# Swapping side chains on a minibinder for an Acinetobacter TetR regulator

The starting design is a 94-residue minibinder that lays two helices against the C-terminal domain of a TetR-type transcriptional regulator from Acinetobacter.

Starting binder: MRLSKSELRKSIKRNFREFLEEMDDKFWKKQGRKQVKEFARSIKAIVKKLARKLMKSSGRSPEAARRRRRLGERLLDAIDEFAEKIEEEIEEAE

Target: MCQRALSIIYLPEAMKLDRVLFELAAEQSPLTQQFFDASHSRMGNVWCGFFEQAITLNFIQADDPLKQTELIVALMLGTRHHKVLLGLDSVPTTVEIEQMIEQAIELFLLKYQPKF

The two are predicted to dock like this:
């Protein structure tokens, strides 16, 4: 999920959609929320399902799966995603993506590793 | 049974990472291929409907109306390109 999710997020086609969403926000369009819900929130629900299963299997501690989704996404994206959207940084390489995922999982597990 | 703290932490991390990768395979490559196509088509339909609403809305000025039309046109193009790319990714994941 993490490797593919980041690869999709950084597709030129996906970045184009995100830039349009930022322009809608700048226009203060009431449609901004609807576009976000149709795209980003739908993928978040898929991740919530993964975290519910991980909790049931005791791979991680129980908490709100939405909070867990929001945390791991924030950790994976860091500030790099914003800079790339602004044209201030390059799309991360495959090696950089692997490093970002590894760090995100490490930090996530500082909070959510199972108790024994 | 006598793992160091470092070894235990590596095992926990490996188990969680492998779980996430297994869920990704189920979603994208095995049981989920039809669901991913339906997911992409649903997003495309919703975004196109919203883009058309944006293009029909009156701006407060002729300049604002032009900006909204341009944004709507860019959104229609972008969602078509994105949906096509996602379908290519599904086919390449075979």
């Amino acid at each position: 999920m993490c490797q593919r999710a980041l690869s999709i997020i950084y597709l030129p086609e996906a970045m184009k959609l995100d830039r349009v969403l930022f322009e809608l926000a700048a226009e203060q369009s009431p449609l901004t929320q609807q576009f976000f819900d149709a795209s980003h929130s739908r993928m978040g629900n898929v991740w919530c399902g993964f975290f519910e299963q991980a909790i049931t299997l005791n791979f991680i501690q129980a908490d709100d799966p939405l909070k867990q989704t929001e945390l791991i996404v924030a950790l994976m994206l860091g500030t790099r995603h914003h800079k790339v959207l602004l044209g201030l940084d390059s799309v991360p390489t495959t090696v950089e993506i692997e490093q970002m995922i590894e760090q995100a999982i490490e930090l996530f597990l500082l909070k959510y590793q199972p108790k024994f | 049974m006598r793992l160091s703290k470092s070894e235990l932490r590596k095992s926990i991390k490996r188990n969680f990472r492998e779980f996430l990768e297994e869920m990704d395979d189920k979603f994208w490559k095995k049981q989920g291929r039809k669901q991913v196509k339906e997911f992409a088509r649903s997003i495309k339909a919703i975004v196109k409907k919203l883009a058309r609403k944006l293009m029909k809305s009156s701006g407060r000025s002729p300049e604002a109306a032009r900006r909204r039309r341009r944004l709507g046109e860019r959104l229609l193009d972008a969602i078509d390109e994105f949906a096509e790319k996602i379908e290519e990714e599904i086919e390449e994941a075979e």

On the binder's first helix, Phe16 and Phe19 meet a hydrophobic target patch that includes Phe50, Phe51, Phe59 and Leu109. The second helix covers target Leu17, Val20 and Leu24, with salt bridges alongside. All structures and binding effects here are computed, not measured.

Each candidate applies swaps to the parent, the best binder so far. Swapped residues are always the binder's, and the residues they contact are the target's.

## Candidate 1

Q: Are F19N, W28F and R74E together favourable or unfavourable for binding?

A: Unfavourable, by prediction, so the parent stays. The small, polar Asn19 keeps target Phe50 and Phe59 but loses Gln53, Ala54 and Leu57. Glu74 replaces a salt bridge to target Glu23 with a like charge. Either could hurt, whereas Phe28 retains the tryptophan's partners.

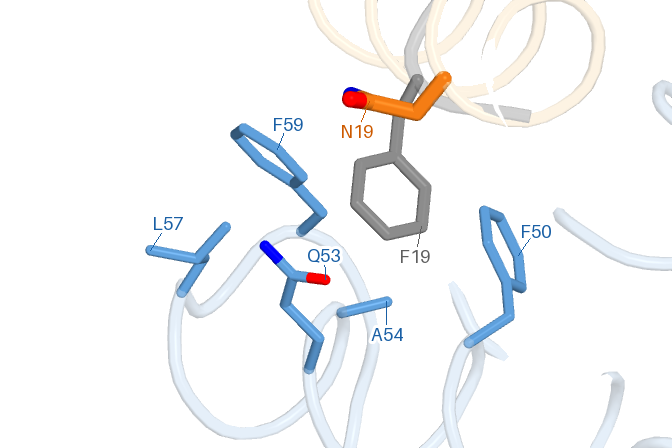
F19N beside target Phe50, Gln53, Ala54, Leu57 and Phe59, with the old side chain gray, the new one orange and target residues blue. Only one of the repeated predictions is pictured each time, with dashes for its possible hydrogen bonds; the text follows the consensus of the predictions, so the two can differ.

## Candidate 2

Q: What impact do E81P, K85I and I86F have on binding strength?

A: Predicted strength is essentially unaffected, and the parent stands. Pro81 gives up a salt bridge to target Lys16 and touches Glu13. Ile85 adds target Ile8, while Phe86 leaves Ile8 for Met43. New packing may offset the lost charge pair.

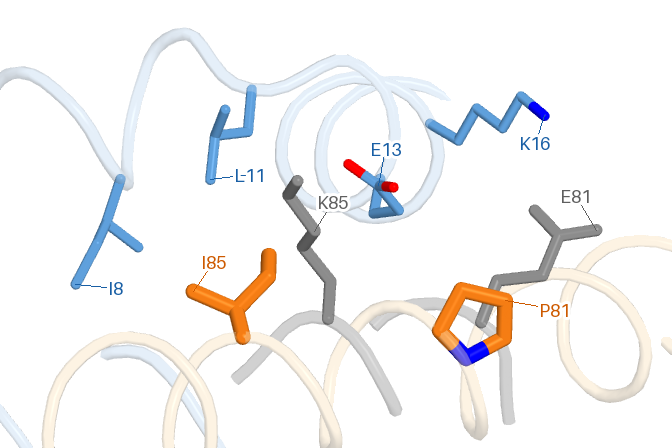
K85I and E81P with target Ile8, Leu11, Glu13 and Lys16.

## Candidate 3

Q: Does the variant with F16I and I43V hold the target more tightly?

A: Seemingly not; its predicted grip loosens drastically, and it is dropped. No reliable bound arrangement emerges, so new contacts are unknown. Ile43 only grazes the target in the parent, whereas Phe16 nestles among target Phe51, Ile60, Phe108 and Leu109. A shorter, branched isoleucine plausibly underfills that pocket.

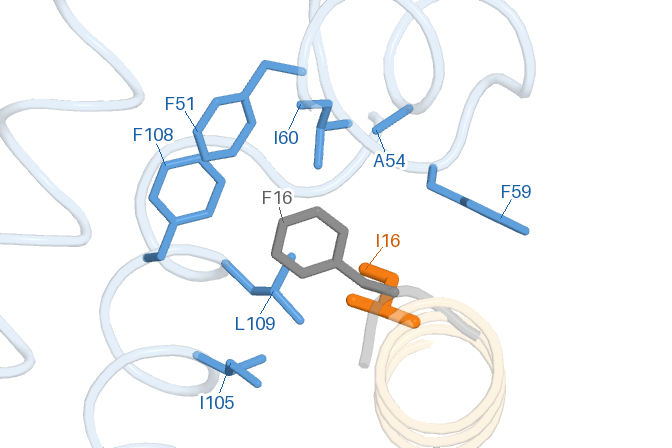
F16I with target Phe51, Ile60, Phe108, Leu109 and their neighbours.

## Candidate 4

Q: Should R9P and A83V be kept for the sake of affinity?

A: Yes; they are predicted to boost binding, and this becomes the parent. Pro9 gives up the loop's salt bridge to target Glu106, while binder Leu8 settles against Glu106, Leu109 and Gln113. Val83 has no lasting target contact. Proline may stiffen the loop, or valine may firm up the binder itself; the contacts cannot decide.

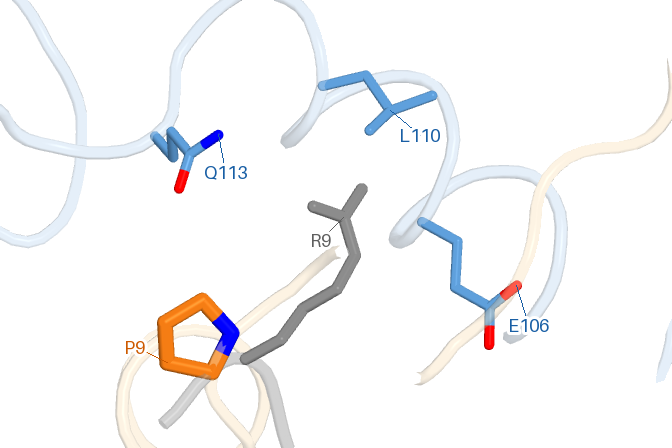
R9P near target Glu106, Leu110 and Gln113.

## Candidate 5

Q: After P9F, S42W and L71K, how well does the binder bind?

A: Less well, the prediction says, so the parent remains. Phe9 takes over the target surface that binder Leu8 covered. Trp42 trades a hydrogen bond to target Arg42 for packing. Lys71 pairs with target Glu27 but leaves Glu23 and Leu24, so a new salt bridge may not repay lost hydrophobic cover.

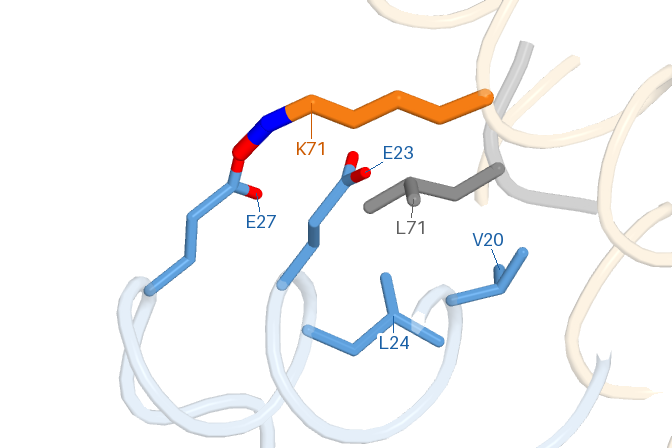
L71K with target Val20, Glu23, Leu24 and Glu27.

## Candidate 6

Q: How would binding shift with E7D and I12V?

A: It is not expected to shift, and neither swap is carried forward from here. Position 7 has no persistent contact either way. Val12, though smaller, reaches target Leu109 and Pro114 just as isoleucine does. Binder Lys13 loses its salt bridge to target Glu106 at no evident cost.

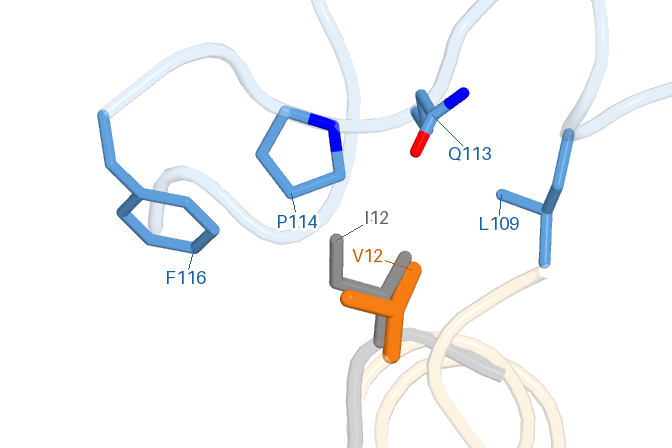
I12V with target Leu109, Gln113, Pro114 and Phe116.

## Candidate 7

Q: Are I12V, D24E and K85R together favourable or unfavourable for binding?

A: Favourable, as modelled, giving a new parent. The longer Glu24 hydrogen-bonds to the backbone of target Cys2 and Ala5, where aspartate bonded to Met1. Arg85 keeps lysine's packing and adds a salt bridge to target Glu13. Since I12V looked neutral in candidate 6, these polar swaps are the likelier contributors.

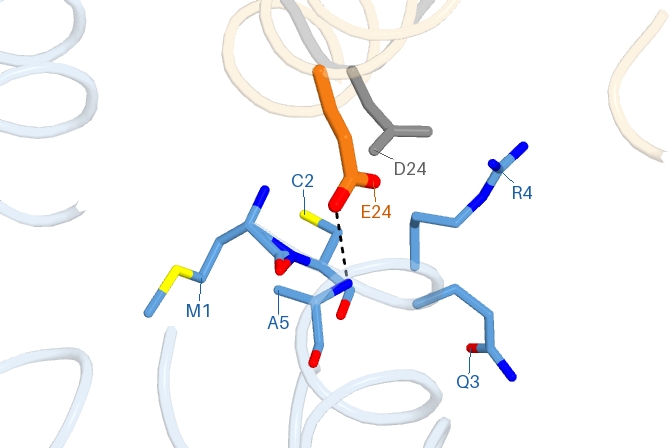
D24E beside target Met1 through Ala5.

## Candidate 8

Q: What impact do V12W and F16Y have on binding strength?

A: Predicted strength falls sharply, and both are discarded. Trp12 keeps valine's partners and adds target Phe116. Tyr16 gains target Phe59 and Ile105 but loses Phe51, Ile72 and Phe108. Its hydroxyl probably suits the oily pocket poorly, though tryptophan's bulk may also interfere.

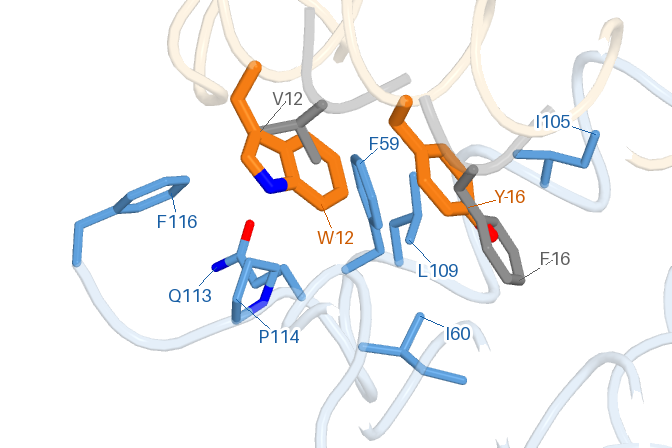
F16Y and V12W with target Phe59, Ile60, Ile105, Leu109, Pro114 and Phe116.

## Candidate 9

Q: Does the variant with M23P, R68L and E89D hold the target more tightly?

A: Seemingly not; its modelled grip loosens, so the parent is retained. Pro23 loses methionine's contact with target Phe50, and proline may distort the helix, consistent with binder Glu24 and Phe27 also losing packing. Leu68 rests on target Glu27, which arginine only brushed. Position 89 stays marginal.

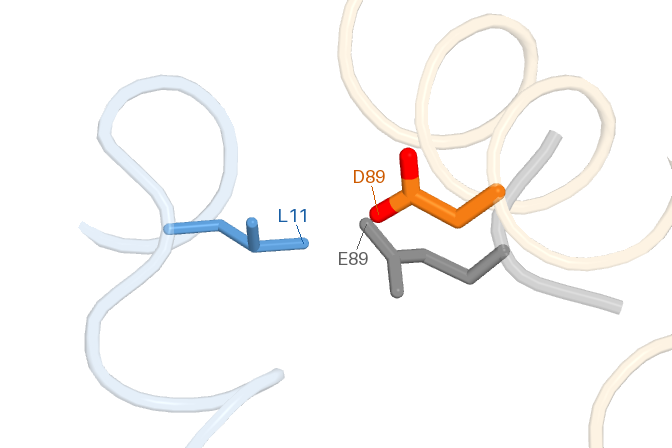
E89D near target Leu11.

## Candidate 10

Q: Should L8S and R41A be kept for the sake of affinity?

A: They are optional; predicted binding is unaffected, and the parent is unchanged. Ser8 abandons leucine's contacts with target Glu106, Leu109 and Gln113, while position 41 engages nothing consistently. The Leu8 packing seems dispensable, which makes it a doubtful explanation for candidate 4.

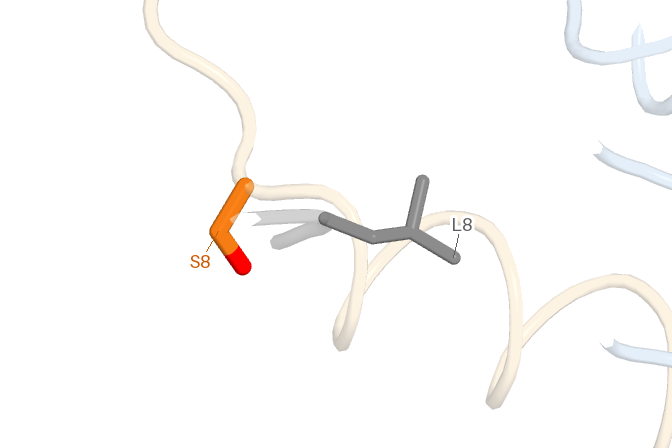
L8S, with the old binder overlaid on the new pose and no target residue close enough to draw.

## Candidate 11

Q: After F39W and R68L, how well does the binder bind?

A: Better than before, by prediction, and this is the new parent. Trp39 keeps target Arg42, exchanges Met43 for Phe35 and Ser39, and hydrogen-bonds to that serine, which phenylalanine's ring cannot do. Leu68 leans on target Glu27, and binder Glu38 pairs with target Arg42, although some first-helix packing is lost. Tryptophan is a plausible driver, but its effect is not isolated.

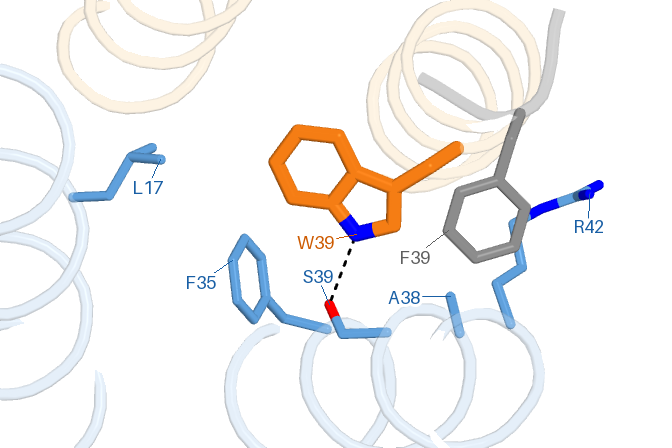
F39W with target Leu17, Phe35, Ala38, Ser39 and Arg42, the old binder overlaid on the new pose.

## Candidate 12

Q: How would binding shift with L8F, F19M and M23F?

A: It is predicted to stay level, so the parent holds. Met19 preserves all of phenylalanine's partners, suggesting that hydrophobic reach matters here more than a ring. Phe23 adds target Val46 and Trp47, and Phe8 adds Leu110, without apparent benefit.

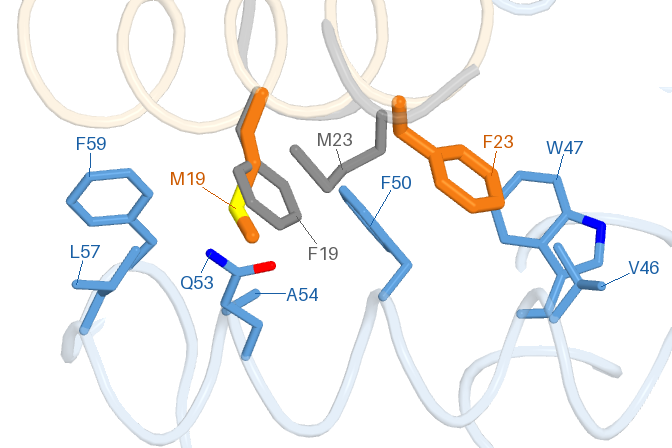
F19M and M23F with target Val46, Trp47, Phe50, Ala54, Leu57 and Phe59.

## Candidate 13

Q: Are E24L and F27H together favourable or unfavourable for binding?

A: Unfavourable in the computed comparison, so neither is kept. Leu24 still touches target Met1 but cannot make glutamate's hydrogen bonds, which in this parent go to the backbone of Arg4 and Ala5. His27 keeps target Val46 but is more polar than phenylalanine. Either change could be responsible.

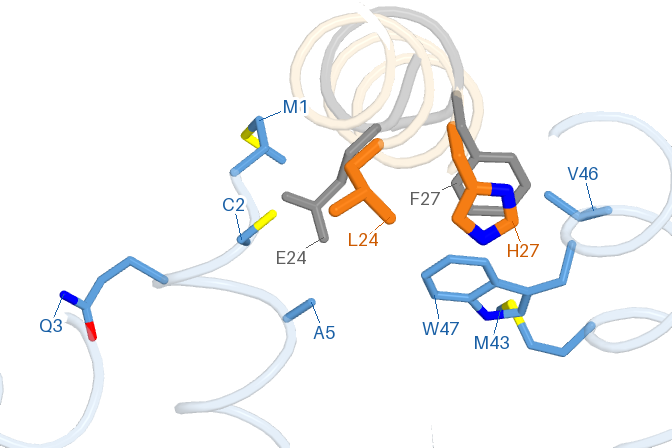
E24L and F27H with target Met1, Cys2, Ala5, Met43, Val46 and Trp47.

## Candidate 14

Q: What impact do V12L and L71W have on binding strength?

A: Predicted strength decreases, and the parent stays. Leu12 leaves target Leu109 for Gln113, while Trp71 adds Glu27 to leucine's partners. Binder Phe16 loses target Phe51 and Ile72, so the extra bulk may be nudging it out of its pocket.

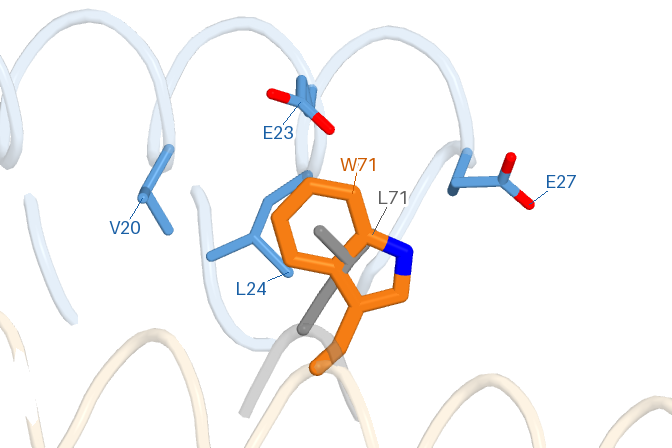
L71W with target Val20, Glu23, Leu24 and Glu27.

## Candidate 15

Q: Does the variant with L8S and L71I hold the target more tightly?

A: Seemingly not; its predicted grip stays similar, and the parent is kept. Ser8 again sheds the leucine's contacts without visible penalty. Ile71 matches leucine in size and greasiness and still sits on target Glu23 and Leu24.

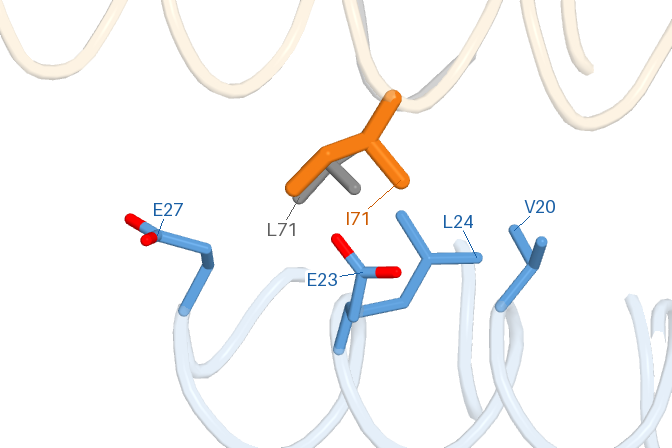
L71I with target Val20, Glu23, Leu24 and Glu27.

## Candidate 16

Q: Should F16Y and I90K be kept for the sake of affinity?

A: No; they are predicted to undermine binding severely. Tyr16 touches only target Ile105 and Leu109, giving up Phe51, Ala54, Ile60, Ile72 and Phe108. Lys90 loses just a glancing contact with target Arg4. As in candidate 8, the hydroxyl is the leading suspect.

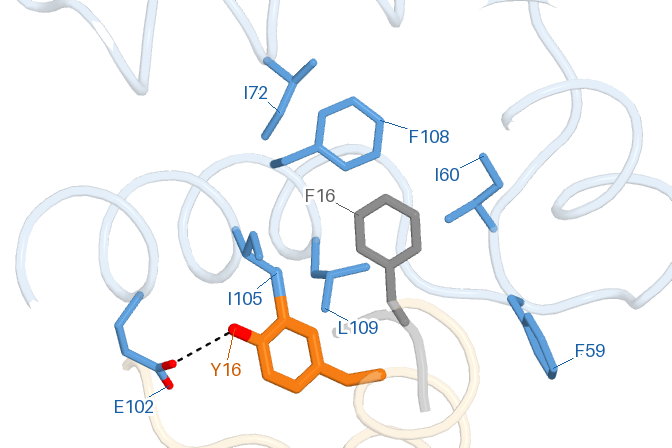
F16Y with target Ile60, Ile72, Ile105, Phe108, Leu109 and their neighbours.

## What this target wants

Candidate 11 is the overall best, carrying R9P, I12V, D24E, F39W, R68L, A83V and K85R. It is predicted to bind far better than the start, with a confidently modelled interface.

Final binder: MRLSKSELPKSVKRNFREFLEEMEDKFWKKQGRKQVKEWARSIKAIVKKLARKLMKSSGRSPEAARRLRRLGERLLDAIDEFVERIEEEIEEAE

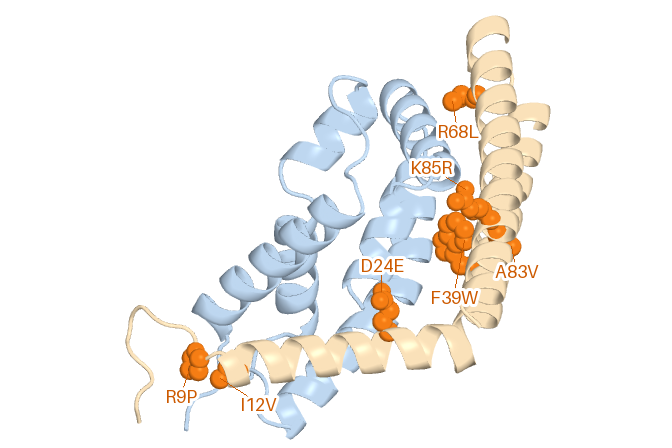
The final complex, with the target pale blue, the binder pale orange and side chains that differ from the start as orange spheres.

Above all, the predictions favour phenylalanine at binder position 16, in the pocket lined by target Phe51, Ile60, Ile72, Phe108 and Leu109. Every candidate replacing it fares far worse, though each carries another swap. Nearby, they favour phenylalanine or methionine at binder positions 19 and 23, against target Phe50. Modest hydrophobic side chains fit best at 12 (valine or isoleucine) and 71 (leucine or isoleucine).

Among hydrogen bonds and charge pairs, the favoured designs place binder Glu24 at the target's N-terminal backbone, Trp39 at target Ser39, Arg74 at target Glu23 and Arg85 at target Glu13. Binder position 8 tolerates small or large side chains.

Judging from these combined swaps, the predictions argue against isoleucine or tyrosine at 16, asparagine at 19, proline at 23, leucine at 24, extra bulk at 12, lysine or tryptophan at 71, and a negative charge at 74.